Q: The target is a DUF493 domain-containing protein from an unclassified Sulfurospirillum.

Target sequence: MAISQELKLDYPCRWQYKAIVESGVDVHSLVVAILDEREFSLRPSKNSAQGKYESHTITVLVHSDDDRKTIFETLKKEEKIKFVL

Starting nanobody, numbered sequentially along its chain: QVQLQESGGGLVQAGGSLRLSCAASGSIFRSNDMGWYRQAPGKEREFVAAISRGGITIYADSVKGRFTISRDNAKNTVYLQMNSLKPEDTAVYYCAVITAGYRGSDYWGQGTQVTVSS

All structures and changes in binding here are predictions, not measurements.

Does binding survive T57I+T99V+G101T intact?

A: Yes, predicted binding stays about the same. In the binder's CDR2, Ile57 gains a backbone hydrogen bond with target Gln50. In CDR3, Val99 only grazes target Phe72, as threonine does, while Thr101 replaces glycine's faint contacts with a hydrogen bond to target Trp15 and packing against Trp15 and Arg68. The added contacts bring no clear advantage, so the starting design stays.

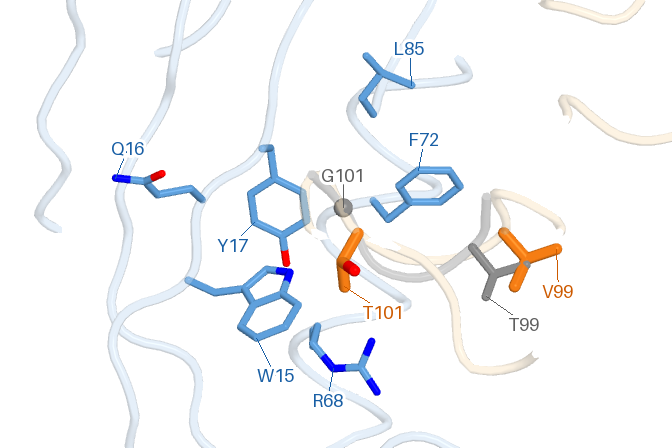
G101T and T99V near target Trp15, Arg68 and Phe72, with old side chains gray, new ones orange and target residues blue. Throughout, dashed lines are the polar contacts of just the one model drawn; a bond that most other predictions lack is treated as absent in the text.

Q: Consider A50K+G101V. Does it raise, lower or preserve binding?

A: It lowers predicted binding sharply. Ala50 in CDR2 rests against target Phe83, where a long, charged lysine may fit poorly, and valine adds a branched side chain at 101. The candidate has no reliable modelled pose, so neither substitution can be singled out.

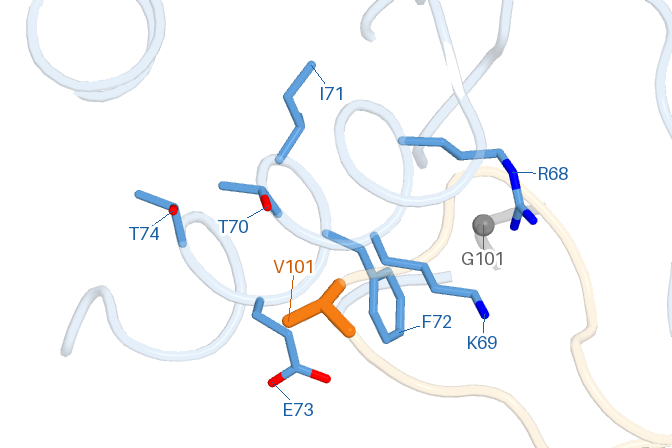
G101V laid onto the earlier design's pose, beside target residues Arg68 through Thr74.

Q: In what direction, if any, would A50V+T99Q+Y107F move binding?

A: Downward, by prediction. Beforehand, binder Ala50 meets target Phe83, Thr99 skims target Phe72, and Tyr107 in CDR3 lies against target Ser4. Crowding at 50 is again plausible, but this candidate's placement is too uncertain to show a cause.

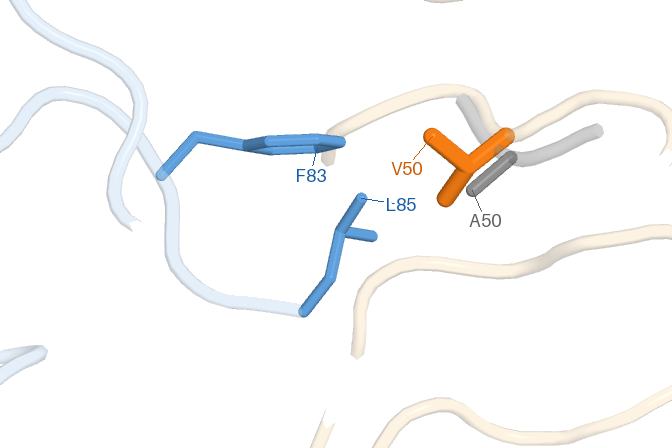
A50V beside target Phe83 and Leu85.

Q: Does T57L+A100W do anything to binding at all?

A: Not really, it is predicted to be neutral. Binder Leu57 settles against target Gln50. In CDR3, Trp100 trades alanine's backbone hydrogen bond to target Trp15 for one to Arg68, and leans on the target's helical Lys69 and Phe72. Gains and losses may cancel, and neither substitution is kept.

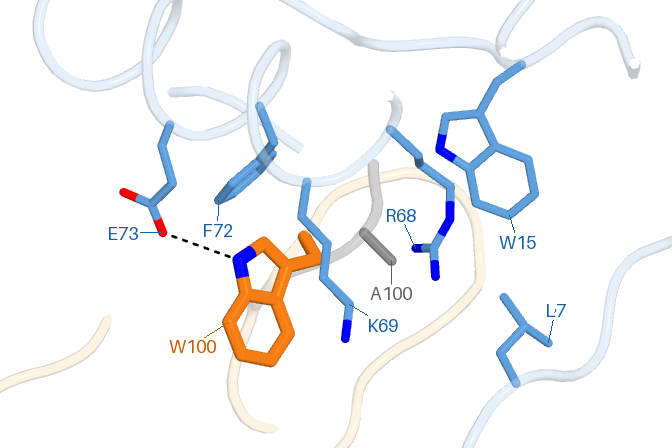
A100W among target Trp15, Arg68, Lys69 and Phe72.

Q: What is the expected binding outcome of G101S?

A: Probably unchanged binding. Binder Gly101 lightly brushes target Trp15, Gln16, Tyr17, Phe72 and Leu85, whereas serine brushes only Arg68. A small polar side chain seems tolerated without adding anything, and the starting sequence remains the best design so far.

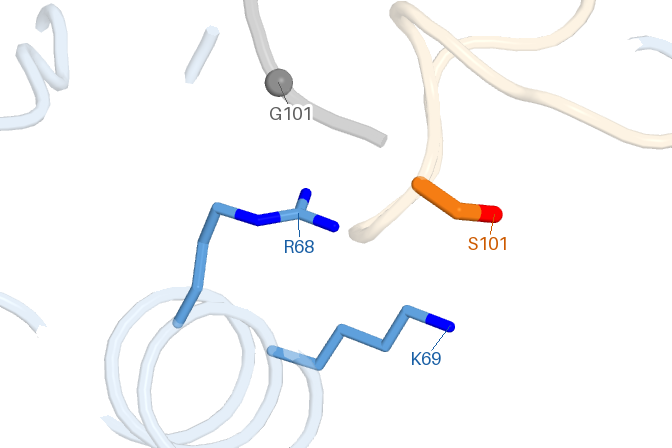
G101S near target Arg68 and Lys69, with the old binder laid onto the new pose.

Q: What's the binding outcome of G55D+A100G+R103M?

A: A predicted improvement. Binder Gly100 keeps the backbone hydrogen bond to target Trp15 and adds one to Arg68. Met103 touches Trp15 more lightly than arginine does, and Asp55 in CDR2, like the glycine it replaces, makes no lasting contact. Binder Gly104 also gains a backbone bond to target Arg68, and Tyr102 now presses on target Gln16.

A more flexible, less positive CDR3 may approach Arg68 more easily, though no substitution is tested alone. All three carry forward into the best design so far.

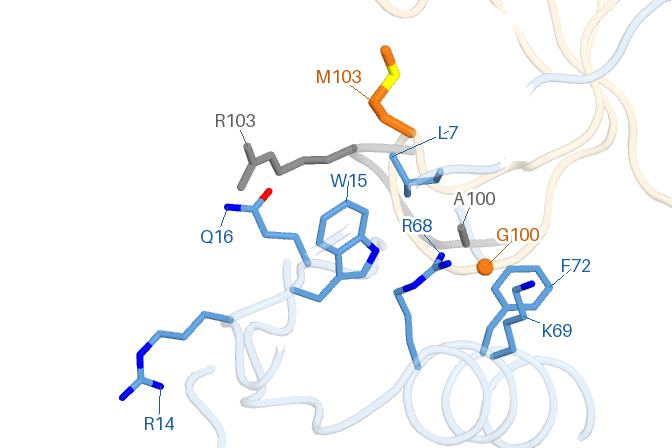
A100G and R103M near target Leu7, Trp15, Gln16 and Arg68.

Q: Does that design's binding survive T57S+G100F+G104Q intact?

A: No, it is predicted to weaken. Binder Ser57 stays peripheral. Phe100 meets target Lys69 and Glu73, and Gln104 meets target Leu7, but the hydrogen bonds from both CDR3 glycines disappear. Binder Tyr102 also loses its backbone pairing with target Gln16 and Leu85. The new packing apparently cannot make up for those bonds.

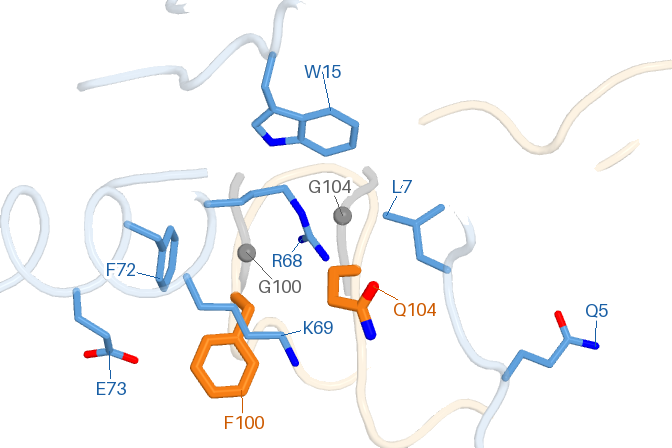
G100F and G104Q near target Leu7, Trp15, Arg68, Lys69 and Glu73.

Q: Consider G101E. Does it raise, lower or preserve binding?

A: It lowers it in the model. Glu101 makes only glancing contact with target Leu7 and Arg68, forming no salt bridge. Binder Gly100 loses its bond to target Trp15, and Tyr102 loses its hold on target Leu85. Accommodating glutamate seems to disturb the neighbors on both sides.

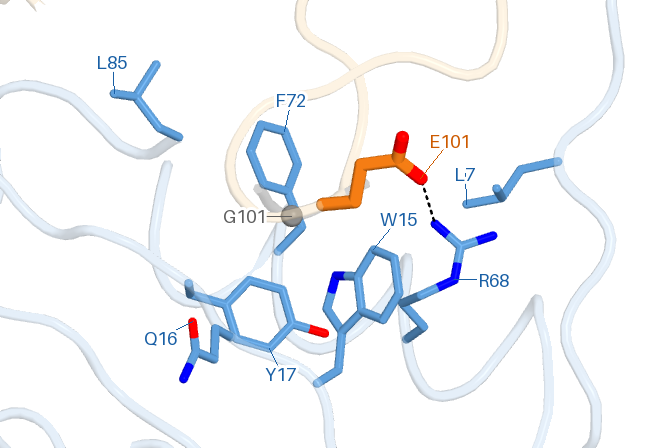
G101E among target Leu7, Trp15, Arg68 and Leu85.

Q: In what direction, if any, would I56Q+D106T move binding?

A: Steeply downward, by prediction. Ile56 in CDR2 nestles against target Tyr53, Lys82 and Phe83, while polar glutamine retains only Phe83. Asp106 in CDR3 forms a salt bridge with target Lys69 and hydrogen bonds to the backbone of Gln5 and Leu7, while threonine merely grazes Gln5. Either loss could matter, and a new salt bridge from binder Asp33 to target Lys76 does not rescue the candidate.

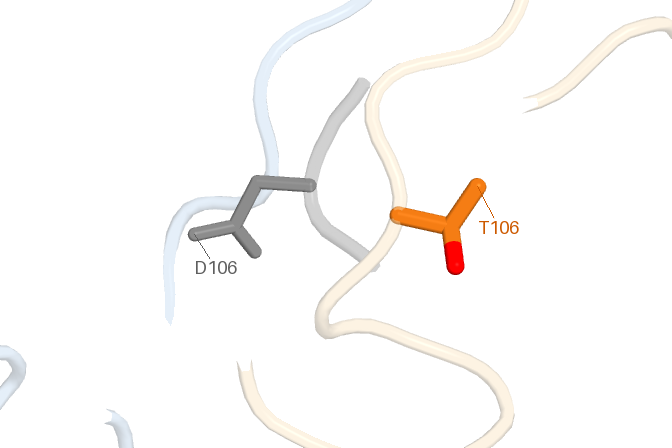
D106T with the old binder laid onto the new pose and no target residue close enough to draw.

Q: Does T99G+Y102I do anything to binding at all?

A: Yes, it strengthens predicted binding. In CDR3, Ile102 keeps tyrosine's backbone pairing with target Gln16 and its packing against Gln16, Lys18 and Leu85. It gives up the backbone bond to Leu85 but reaches target Tyr17. Gly99 loosens the contact with target Phe72, while binder Ala50 gains target Leu85 and Trp108 pairs with the backbone of target Ile3.

Isoleucine may fit this strand better, or glycine may let the loop relax. Both substitutions join the best design so far.

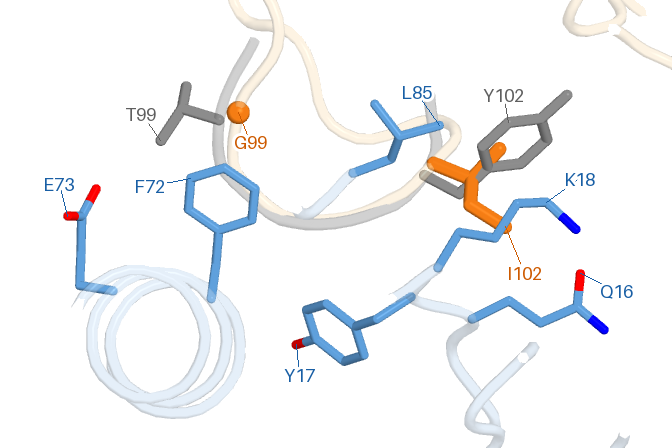
Y102I and T99G near target Gln16, Tyr17, Lys18, Phe72 and Leu85.

Q: What is the expected binding outcome of G101M?

A: Probably much diminished binding. Methionine lies against target Lys69, away from the residues that glycine skims. Binder Ile98 loses target Phe72, and binder Val2 and Leu4 lose target Ala2. Together with the glutamate result, this suggests that long side chains fit poorly at 101, although serine and threonine appear tolerated in the starting design.

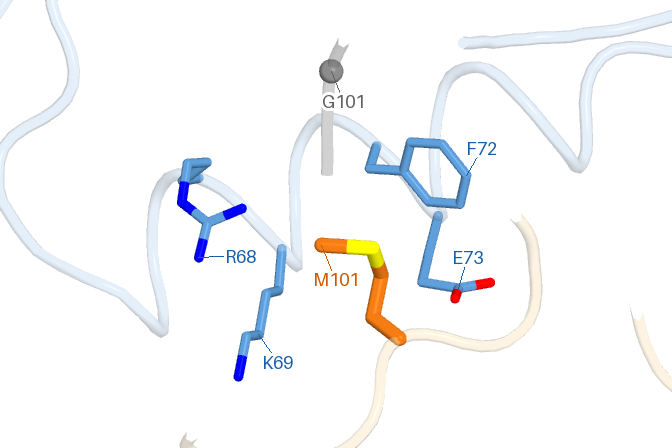
G101M near target Arg68, Lys69 and Phe72, with the old binder laid onto the new pose.

Q: What's the binding outcome of I56P+G104F?

A: A large predicted reduction. No dependable pose emerges, so only the old contacts offer clues. Proline could distort CDR2 where Ile56 meets target Tyr53, Lys82 and Phe83, and phenylalanine could hinder the backbone bond from binder position 104 to target Arg68.

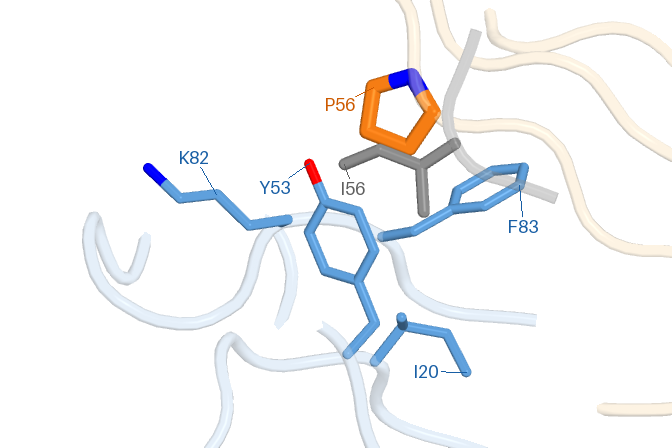
I56P beside target Ile20, Tyr53, Lys82 and Phe83.

Q: Does binding survive T57N+G100V intact?

A: No, it weakens greatly in the prediction. The binder shifts, and although Asn57 gains a backbone bond with target Gln50, Val100 has no stable contact to replace glycine's bonds to target Trp15 and Arg68. Binder Ile98 also leaves target Phe72. Size alone is a doubtful explanation, given the neutral Trp100 candidate. Valine's branching near the backbone may matter, but its effect is not isolated.

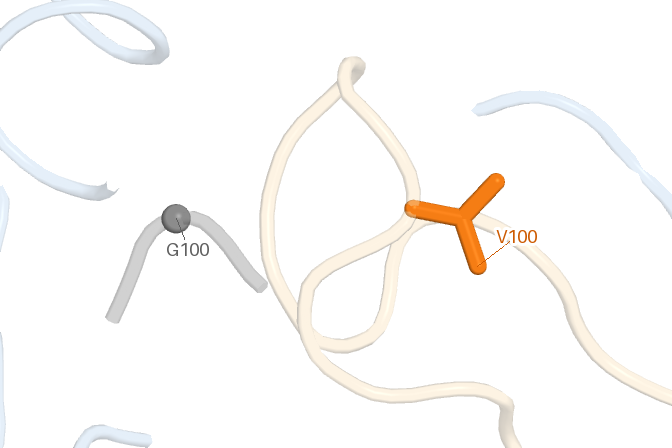
G100V with the old binder laid onto the new pose and no target residue within drawing distance.

Q: Consider D33G+G99K+Y107F. Does it raise, lower or preserve binding?

A: It lowers computed binding. In CDR1, Gly33 gives up most of aspartate's contact with target Phe83. Lys99 reaches target Phe72, and Phe107 keeps tyrosine's contact with target Ser4. Binder Ala50 and Ile102 lose target Leu85 and Tyr17, respectively. Looser packing across the target's strands may explain the decline.

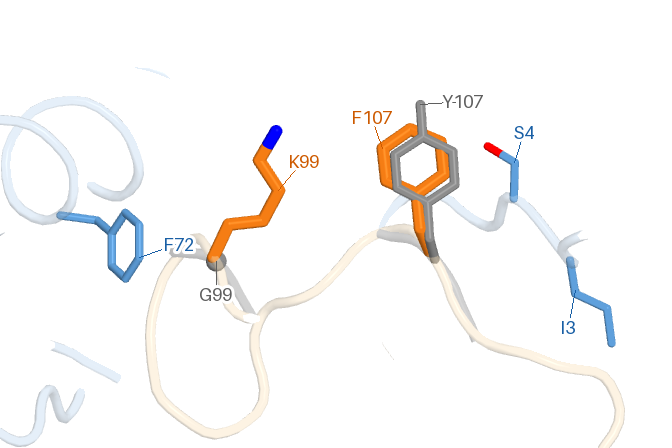
Y107F and G99K near target Ile3, Ser4 and Phe72.

Q: In what direction, if any, would A50G+I98T+G104I move binding?

A: Far downward, the model suggests. Binder Ala50 covers target Phe83 and Leu85, and Ile98 in CDR3 covers Phe72 and Leu85, so glycine and threonine would offer this patch less hydrophobic surface. Ile104 also replaces a glycine whose backbone bonds to target Arg68. These explanations stay tentative because the candidate cannot be placed reliably.

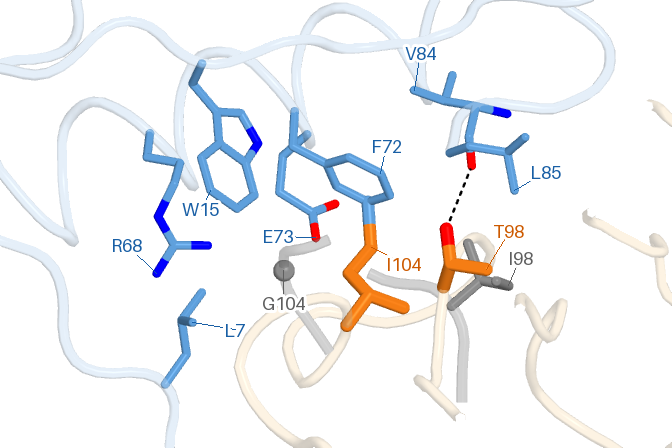
I98T and G104I near target Trp15, Arg68, Phe72 and Leu85.

Q: Does I58N do anything to binding at all?

A: Yes, it is predicted to strengthen it. Ile58 in CDR2 sits against target Ile20, Phe83 and Leu85. Asparagine lets go of Phe83, keeps the other two and adds a hydrogen bond to target Lys18. Binder Asp106 also bonds to the backbone of target Leu7. An amide seems well suited to this boundary between hydrophobic and charged surface, and Asn58 enters the best design so far.

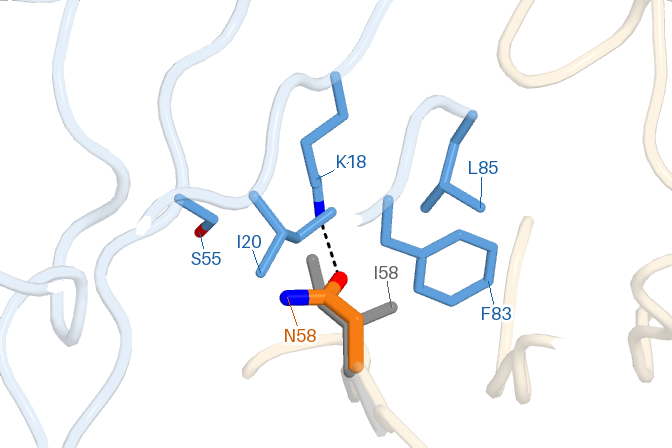
I58N among target Lys18, Ile20, Phe83 and Leu85.

Q: What is the expected binding outcome of I102L?

A: Probably unchanged binding. Leucine preserves the backbone bond with target Gln16 and the packing against Gln16, Lys18 and Leu85, losing only Tyr17. That contact therefore looks dispensable, and either aliphatic side chain seems to serve. The binder keeps Ile102.

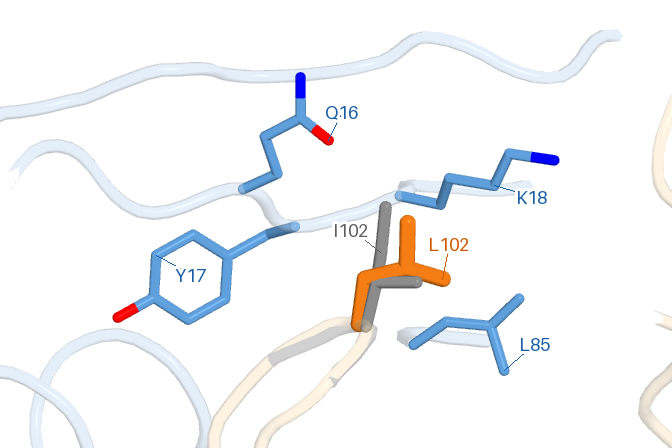
I102L beside target Gln16, Tyr17, Lys18 and Leu85.

Q: What's the binding outcome of N58F+M103W?

A: A large reduction in predicted binding. Phe58 spreads across target Lys18, Ile20, Ser48, Ala49, Ser55 and Leu85 but cannot make asparagine's hydrogen bond. Trp103 rests on target Trp15, as methionine does. Binder Phe47 and Ala50 lose target Leu85, and Ile102 loses its backbone bond with target Gln16. One or both larger rings may push neighboring contacts apart, and neither is kept.

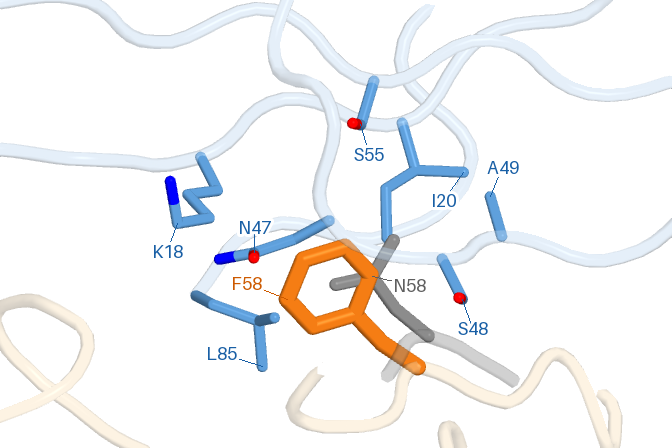
N58F among target Lys18, Ile20, Ser48, Ala49, Ser55 and Leu85.

Q: Which design is best overall?

A: The one carrying G55D+I58N+T99G+A100G+Y102I+R103M, which is predicted to bind far better than the start and has a confidently modelled interface.

Final sequence: QVQLQESGGGLVQAGGSLRLSCAASGSIFRSNDMGWYRQAPGKEREFVAAISRGDITNYADSVKGRFTISRDNAKNTVYLQMNSLKPEDTAVYYCAVIGGGIMGSDYWGQGTQVTVSS

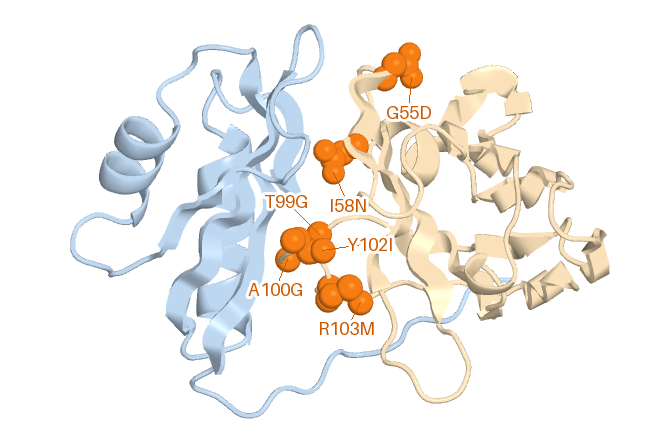
The whole final complex, with the target pale blue, the binder pale orange and side chains that differ from the start as orange spheres.

Q: What does this target want from a binder?

A: The predictions favor close, mostly hydrophobic cover for target Phe72, Phe83 and Leu85. Binder Phe47, a small Ala50, Ile56 and Ile98 supply it, helped by Asp33 and Ser52. At the edge of that patch, they favor a compact hydrogen-bonding side chain, Asn58, facing target Lys18.

In CDR3, they favor backbone bonding: Gly100 to target Trp15 and Arg68, Gly104 to Arg68, and isoleucine or leucine at 102 to target Gln16. Binder Met103 lies on Trp15, while acidic Asp106 pairs with target Lys69 and helps hold the target's N-terminal loop.

They disfavor long side chains at binder position 101. Less certainly, because those substitutions come in combinations, they also disfavor resizing Ala50, replacing Ile56, Gly104 or Asp106, and placing valine or phenylalanine at 100 or phenylalanine at 58. Extra contacts offer little predicted benefit when they displace this packing and backbone bonding.